# Mutating a helical minibinder against an ArsR/SmtB family regulator

Target, a metalloregulator ArsR/SmtB family transcription factor from Pseudonocardiaceae: MRSDDAISAAGLFKALADPVRVQLVALVRQAPAGEACFCDLADEFDMPQSSLSHHLKILVTAGVLSRERRGTWSWYRIEPGPLETLESLLQPGGPFREHPEDMARRGRCD

Starting design, an 81-residue minibinder: GDDDDDDDDDDDEEELLRQLEELAAEFRRLFKKIIELAAALSSGGGGDEDLRREYERAMREFSQIAKELADLLRDLWRARS

In silico complex, binder last:
């Protein structure tokens, strides 16, 4: 596992370190066709649209979501790489550990 | 015995990796729980106050786990740099 991957993953997790942003990701993931417009997302929250837009910008900047403007509203999708990468990076025996055999031996010395 | 390896860096990194795996399991569990709760709320459970409260709690717990993972990965990056 390269050190660049660890700092990139940390940025992705930091983008998810807010319950509003967690809900946004969940809503987009469940949306029909895997994408949701700002208007549909705004209906789920009781907050100013500028606050919601700020949260979405954080997720887009971190690479968790992609944004596409379609007329009046932006549409959001889950970026397929970052979340799959996070899941892969965190699995037991994943890239942070080099080999499951080595991890088992190091954890059971003596 | 033959423990001439007094290089403690491996032990510190091993502790970070162990903590990472524990947090990763909670991250995956909570994300799955959030997806299931969101689906339940959308499919007709939207007026269920207990379900919505559980959803909000799960989102807060997940965001805290994400924060801890971000901090831990930064520590791991520093240990390997």
């Amino acid at each position: 596992m390269r050190s660049d991957d660890a700092i990139s993953a940390a940025g992705l997790f930091k983008a998810l370190a807010d319950p509003v942003r967690v809900q946004l990701v969940a809503l987009v993931r469940q949306a029909p066709a895997g994408e949701a417009c700002f208007c549909d997302l705004a209906d789920e929250f009781d907050m100013p649209q500028s606050s919601l837009s700020h949260h979405l910008k954080i997720l887009v900047t971190a690479g968790v979501l992609s944004r596409e403007r379609r007329g009046t509203w932006s549409w959001y999708r889950i970026e397929p790489g970052p979340l799959e990468t996070l899941e892969s990076l965190l699995q037991p025996g994943g890239p942070f550990r080099e080999h499951p055999e080595d991890m088992a031996r190091r954890g059971r010395c003596d | 015995g033959d423990d001439d390896d007094d290089d403690d860096d491996d032990d510190d990194e091993e502790e970070l990796l162990r903590q990472l795996e524990e947090l990763a399991a909670e991250f995956r569990r909570l994300f799955k729980k959030i997806i299931e709760l969101a689906a339940a709320l959308s499919s007709g459970g939207g007026g269920d106050e207990d379900l919505r409260r559980e959803y909000e709690r799960a989102m807060r717990e997940f965001s805290q786990i994400a924060k801890e993972l971000a901090d831990l990965l930064r520590d791991l990056w520093r240990a390997r740099s």

The site was a largely nonpolar helical surface of the target, including Ala10, Phe13, Leu16, Pro19, Val22 and Ala26, bordered by Leu90 and the loop around Phe96. The binder met it with two helices. Nothing was tested at the bench, so all structures and binding outcomes here are model predictions. Each step mutated the running best, initially the starting design, and was compared with it.

## Step 1: A24Y and S63W

Within the binder, A24Y and S63W were predicted to decrease affinity sharply. Ala24 had rested against target Leu90, and Ser63 against target Ala17, Asp18 and Pro19. The variant could not be placed reliably on the target. Either aromatic ring may have been too large for the space a small residue had filled. Both were dropped.

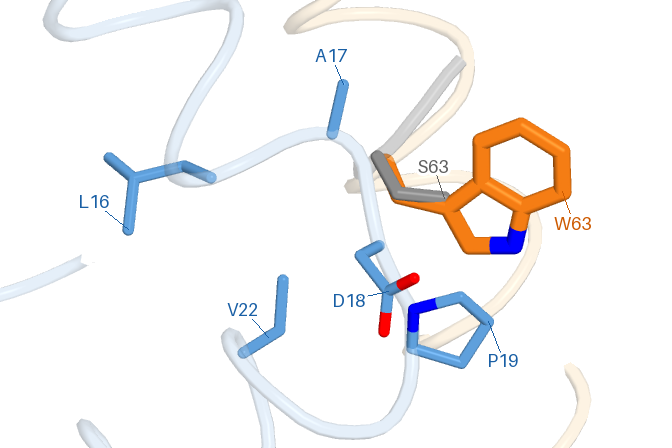
S63W near target Ala17, Asp18 and Pro19, with the old side chain gray, the new one orange and target residues blue. Each close-up shows one of several predicted models, with close polar atoms joined by dashes; the description keeps to bonds found in a majority of the models.

## Step 2: I34W

I34W seemed, in the model, not to matter for binding. Ile34 on the first helix had touched target Val22, and tryptophan also reached Ala26. Elsewhere, binder Arg28 gained target Pro92, while binder Phe27 and Phe31 lost target Leu16 and Arg29, respectively. Gains and losses may have cancelled, and Ile34 stayed.

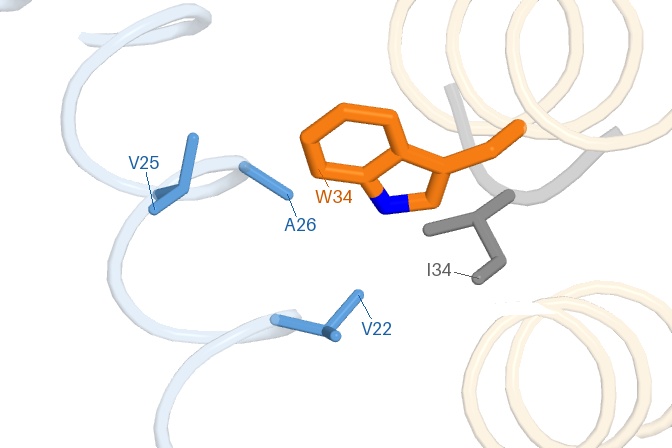
I34W beside target Val22, Val25 and Ala26.

## Step 3: E14Q, R60F and F62Y

Much weaker binding was computed for E14Q, R60F and F62Y together. Glu14 had formed a salt bridge with target Arg97, Arg60 had lain against target Pro19, and Phe62 against target Val22. No dependable complex emerged. Losing the charge pair or pushing a hydroxyl into a nonpolar contact could have hurt, but the mutations were not separated, and none was kept.

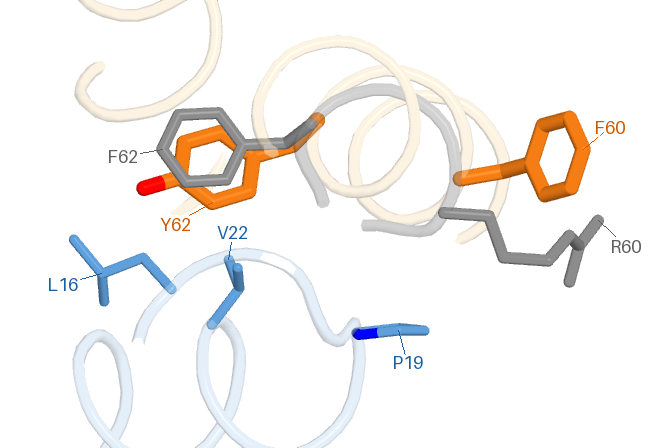
F62Y and R60F with target Leu16, Pro19 and Val22.

## Step 4: A70S

The predicted interaction with the target benefited from A70S. Ala70 on the second helix had sat against target Ala10, Phe13 and Lys14. Serine preserved those contacts and added a hydrogen bond to the Ala10 backbone, although binder Tyr55 lost target Gln23. A hydroxyl probably suited this spot by finding a polar partner while adding little bulk. The variant became the running best.

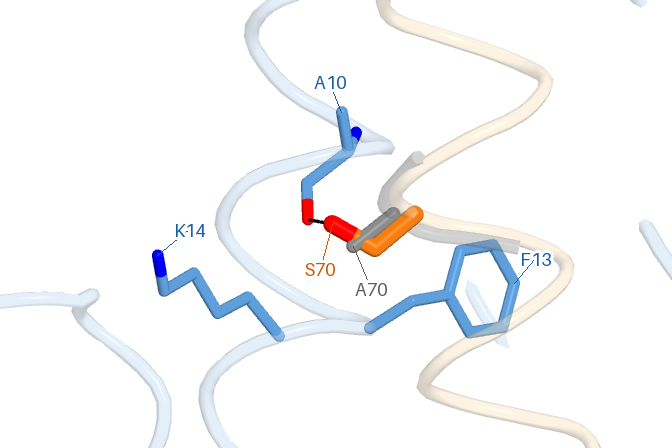
A70S among target Ala10, Phe13 and Lys14.

## Step 5: R74E

The R74E change left predicted affinity about the same. Binder Arg74 had leaned on target Ala10, whereas glutamate only grazed Ala10 and Ile7. Reversing the charge brought no clear benefit despite the nearby target Lys14, and arginine was retained.

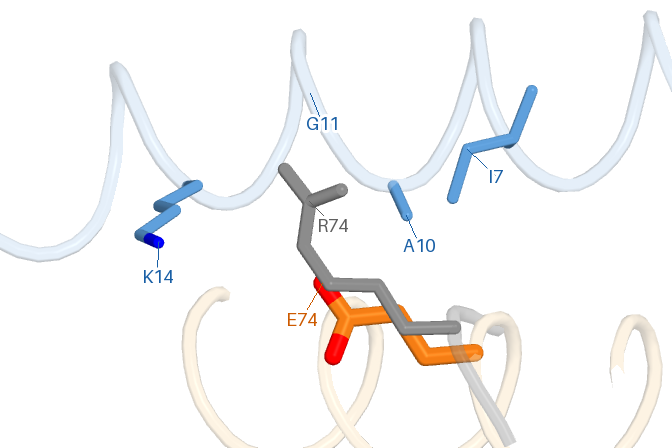
R74E near target Ile7, Ala10 and Lys14.

## Step 6: L20W, S63Y and S70Q

L20W, S63Y and S70Q appeared to hurt predicted binding badly. Leu20 had contacted target Phe96, Ser63 the target's Ala17 to Pro19 stretch, and Ser70 the backbone of target Ala10. Every replacement was larger, and the model found no convincing arrangement. Crowding was plausible, as was loss of the serine hydrogen bond. The set was discarded.

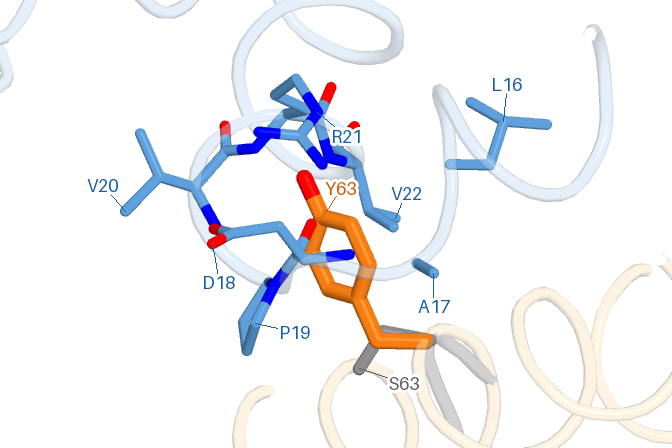
S63Y, laid onto the earlier design's pose, near target Ala17, Asp18 and Pro19.

## Step 7: R74A

For R74A, the computed result was weaker binding. Alanine gave up arginine's contact with target Ala10 and made no lasting one of its own. Since glutamate had been tolerated, the position seemed to need enough length to reach the target more than a particular charge. Arg74 stayed.

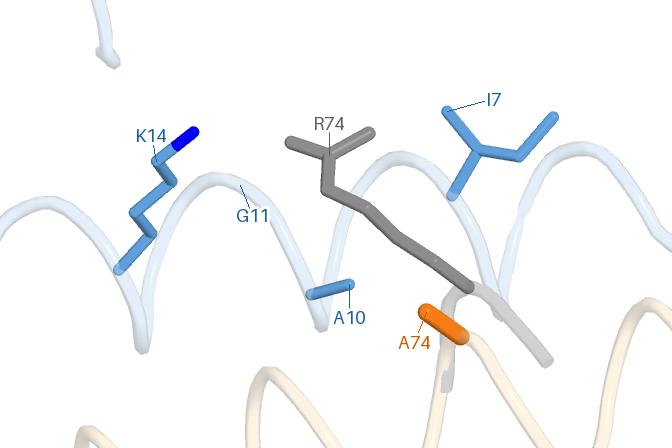
R74A with target Ile7, Ala10 and Lys14.

## Step 8: R18W, A66F and L76F

The modelled interaction suffered greatly with R18W, A66F and L76F. Ala66 had fitted against target Phe13 and Leu16, while Arg18 only brushed target Arg97 and Leu76 had no consistent partner. The variant's placement was uncertain. A ring at the closely fitted position 66 was a reasonable suspect, though untested alone. The running best was unchanged.

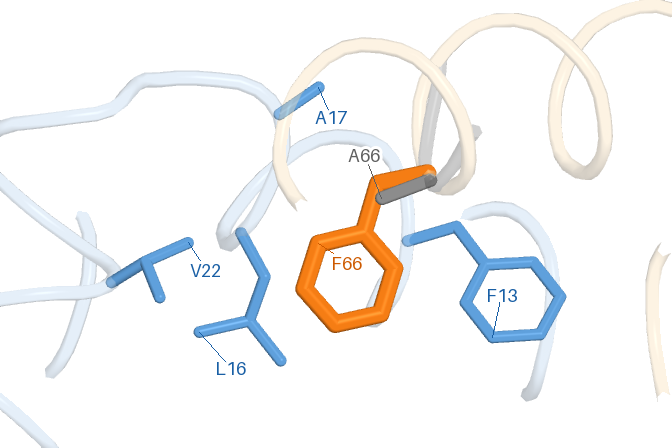
A66F facing target Phe13, Leu16 and Ala17.

## Step 9: E21M, Y55V and L69F

Together, E21M, Y55V and L69F greatly decreased predicted affinity. Glu21 had made a salt bridge with target Arg97, Tyr55 had skimmed target Ala26, and Leu69 had met target Phe13. With no trustworthy complex to inspect, the lost charge pair and crowding at Phe13 remained only possible causes. None was carried forward.

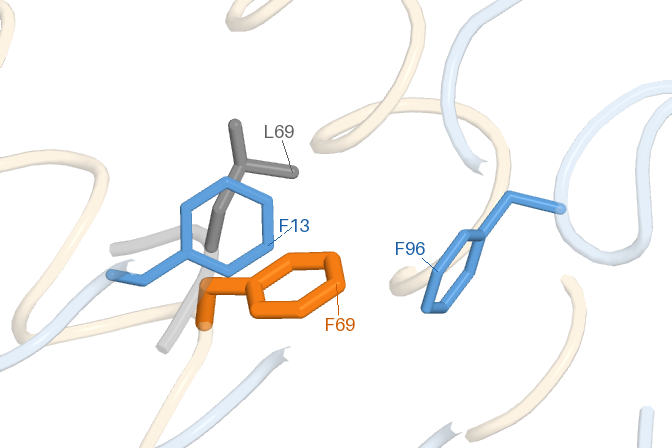
L69F near target Phe13 and Phe96.

## Step 10: S63A and L73F

S63A with L73F seemed to help binding in the model. Ala63 kept serine's contacts with target Ala17, Asp18 and Pro19. Phe73, like leucine, covered target Ala9, Ala10 and Phe13, but also reached Ala6 and Leu89. Both it and binder Leu20 lost target Phe96. The broad ring may have suited the shallow, alanine-rich surface, though its share of the gain was not isolated. Both mutations entered the running best.

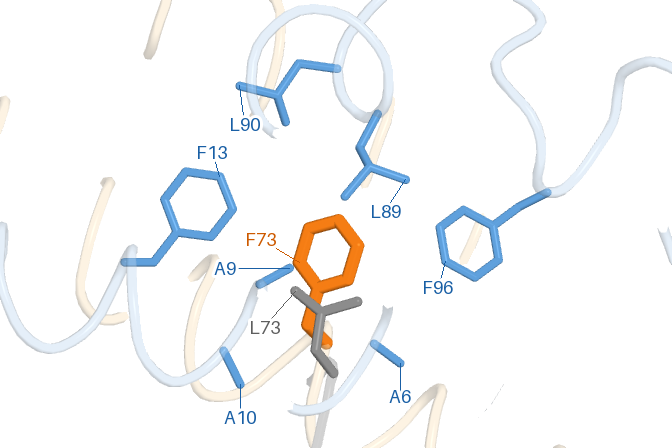
L73F against target Ala6, Ala9, Ala10, Phe13 and Leu89.

## Step 11: E21R, R28Y and K67R

The calculation gave far weaker binding for E21R, R28Y and K67R. Position 21 went from grazing target Gly93 to contacting Phe96, and position 28 settled more firmly on target Leu90. Position 67 still only brushed target Ala17. Binder Leu69 lost Leu90, but the contacts did not explain so large a drop. The mutations were dropped.

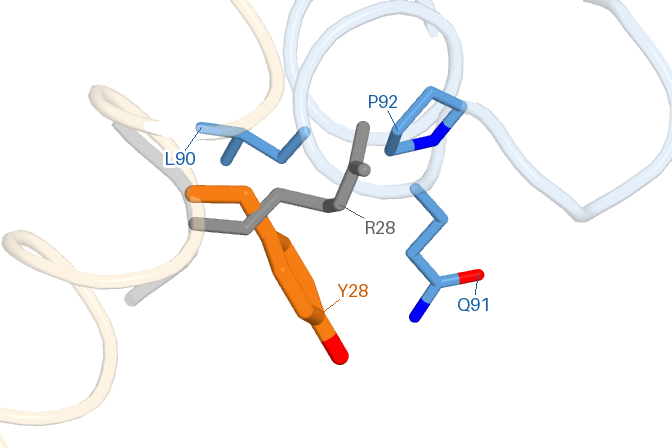
R28Y beside target Leu90, Gln91 and Pro92.

## Step 12: A24V, I34W and K67F

The predicted interaction suffered heavily in the A24V, I34W and K67F variant. Val24 kept alanine's contact with target Leu90. Trp34 firmed up light contacts with target Val22 and Ala26, Phe67 did likewise with target Ala17, and binder Tyr55 gained a hydrogen bond to target Gln23. These additions did not account for the loss. I34W had been neutral in an earlier background, which cast some suspicion on its companions. None was kept.

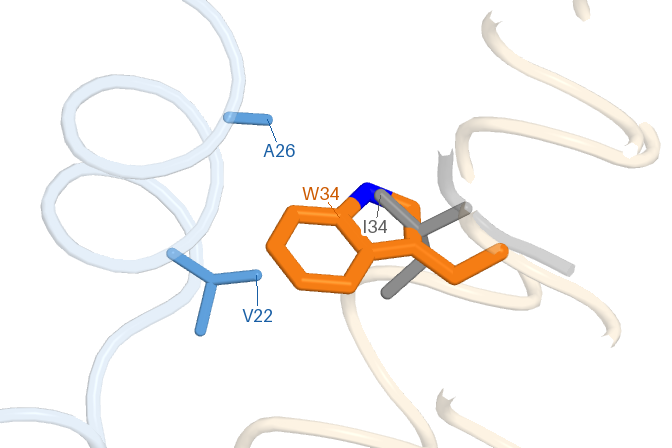
I34W against target Val22 and Ala26.

## Step 13: L17F, Q19R and A63I

Introducing L17F, Q19R and A63I increased predicted affinity. Phe17 reached target Phe96, which leucine had not held at this stage, while position 19 remained without a stable partner. Ile63 contacted target Ala17, Asp18 and Pro19, as alanine had. Elsewhere, binder Leu20 gained target Leu90, Phe27 traded Leu90 for Leu86, and Phe31 gained Val25, while binder Met59 lost target Gln23 and Arg60 lost Pro19. The aromatic pairing or a fuller nonpolar fit at 63 may have helped. All three joined the running best.

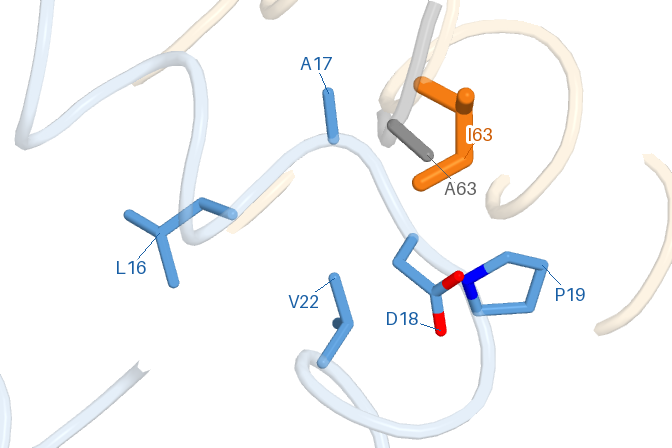
A63I beside target Ala17, Asp18 and Pro19.

## Step 14: S42A and F73L

S42A with F73L appeared to do serious harm to predicted binding. Ala42 could not make serine's hydrogen bond to target Gln30. Leu73 retained target Ala9, Ala10 and Phe13 but lacked the ring's contacts with Ala6 and Phe96, and binder Leu76 also lost Phe96. The result agreed with step 10 in favoring phenylalanine, although the missing hydrogen bond could have contributed. Ser42 and Phe73 stayed.

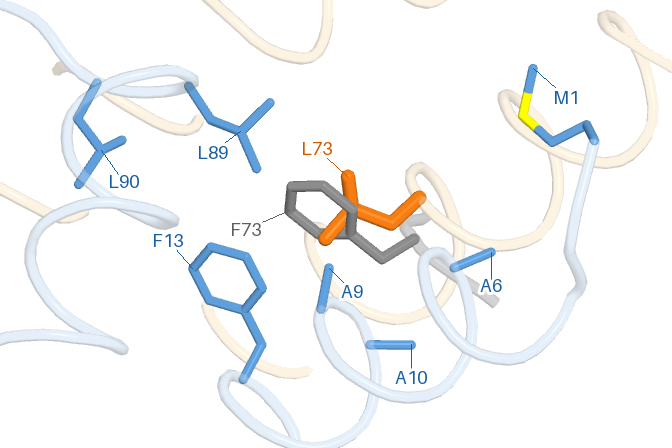
F73L with target Ala6, Ala9, Ala10 and Phe13.

## Step 15: I35M, W77A and R80L

Tighter binding was computed for I35M, W77A and R80L. Met35 kept isoleucine's contacts with target Ala26 and Arg29. Ala77 still touched target Ala6 and Ile7, as tryptophan had, and its backbone now hydrogen-bonded to target Ser3. Leu80 added Ser3 to arginine's contact with target Met1.

Binder Phe73 gained Met1 and Leu76 gained Ala6, while binder Leu20 and Ile34 lost target Leu90 and Val22, respectively. Removing the bulky tryptophan may have let the helix end nestle against the target's N-terminus. The whole set was carried forward.

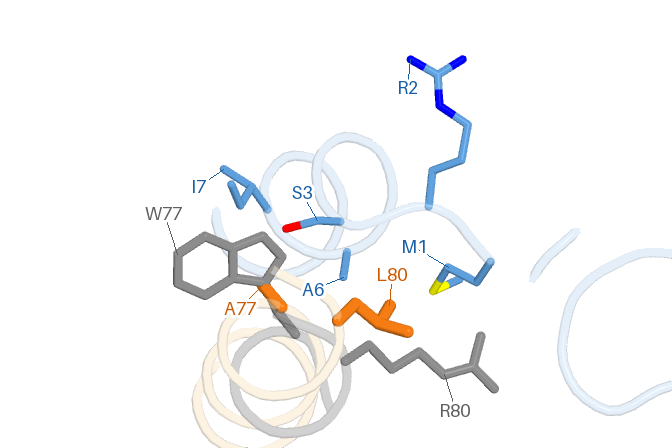
W77A and R80L near target Met1, Ser3, Ala6 and Ile7.

## Step 16: F27M, F73P and L76I

The modelled interaction suffered severely with F27M, F73P and L76I. Met27 kept target Phe13 but lost Leu16, Pro73 retained only target Ala6 and Ala10, and Ile76 let go of target Met1, Ala6 and Phe96. The binder shifted, bringing its Leu20 onto Met1 and breaking the hydrogen bonds from Ser70 and Ala77. Proline lacks the amide hydrogen a helix needs, so distortion may have compounded the loss of the rings. The variant was set aside.

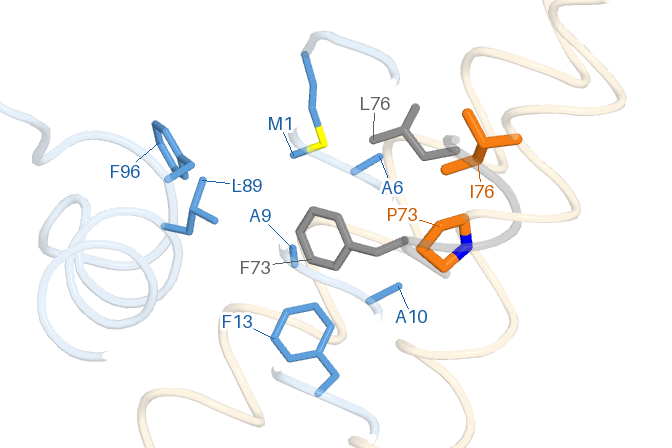
F73P and L76I with target Met1, Ala6, Ala10, Phe13 and Phe96.

## Step 17: L20F, E21N and F27D

The combined L20F, E21N and F27D change decreased predicted affinity steeply. Leu20 had lacked a regular partner and Glu21 had only skimmed target Gly94 and Pro95, but Phe27 had lain against target Phe13 and Leu16. No credible binding mode was found. Placing a charge on that nonpolar patch was the likeliest cause, though not an isolated one. Nothing was kept.

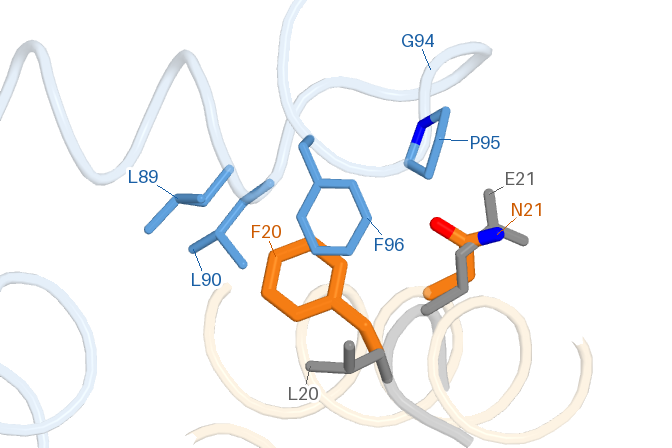
E21N and L20F, laid onto the earlier design's pose, near target Leu90, Gly94, Pro95 and Phe96.

## Step 18: M59A

M59A seemed to hurt binding in the model. Binder Met59 had spanned target Pro19 and Val22, and alanine held neither. Binder Ile34 regained Val22, apparently without making up the loss. The long nonpolar side chain was probably needed to cover this patch, and Met59 stayed.

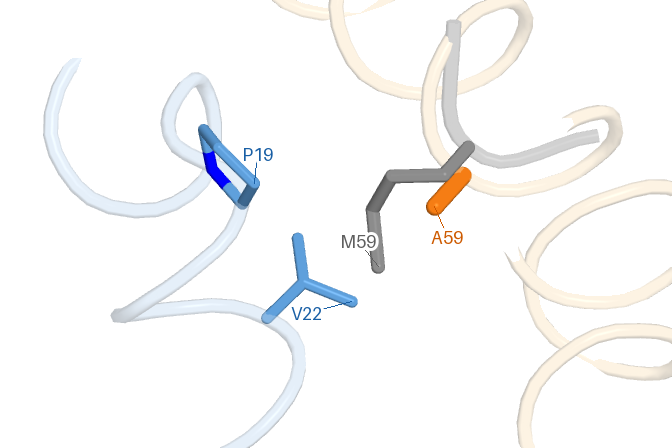
M59A near target Pro19 and Val22.

## The final design

The best design overall came from step 15: GDDDDDDDDDDDEEELFRRLEELAAEFRRLFKKIMELAAALSSGGGGDEDLRREYERAMREFIQIAKELSDLFRDLARALS

It differed from the start by L17F, Q19R, I35M, S63I, A70S, L73F, W77A and R80L. It was predicted to bind far better, with a confidently modelled interface.

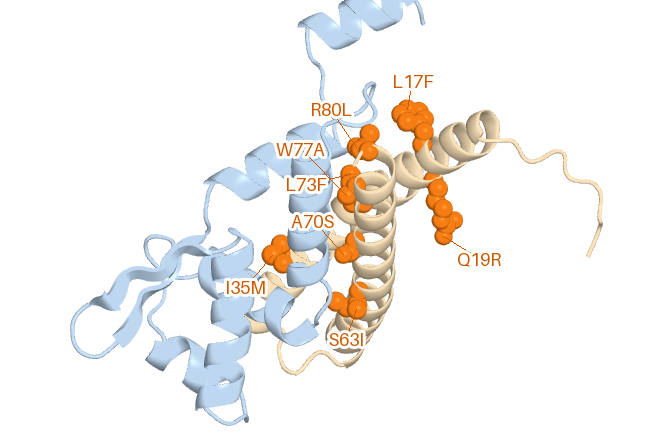
The final complex, with the target pale blue, the binder pale orange and side chains that differ from the start as orange spheres.

## What this target wanted from a binder

The predictions favored a nonpolar face centered on target Phe13. Binder Phe27 covered Phe13 and Leu16, Leu69 adjoined Phe13, and Phe73 extended over Ala6, Ala9 and Ala10. Around target Pro19 and Val22, they favored the reach of binder Met59, supported by Phe62 and the mid-sized Ile63. Binder Phe31 and Met35 continued the face over target Val25, Ala26 and Arg29.

Small residues occupied the close approaches: binder Ala24, Ala66, Ser70 and Ala77. Ser70, bonded to the target's Ala10 backbone, was the only improvement isolated to one mutation. Binder Ser42 supplied a hydrogen bond to target Gln30, and Leu76 and Leu80 covered the target's N-terminus. Position 74 appeared to prefer a long side chain of either charge, although arginine sat near the like-charged target Lys14.

The predictions disfavored alanine at binder positions 59 and 74. Less certainly, because the evidence came from combined mutations, they argued against aromatic rings at 24, 63 and 66, replacing Phe27 or Phe73, and proline within the second helix. Extra contacts alone did not reliably improve predicted binding.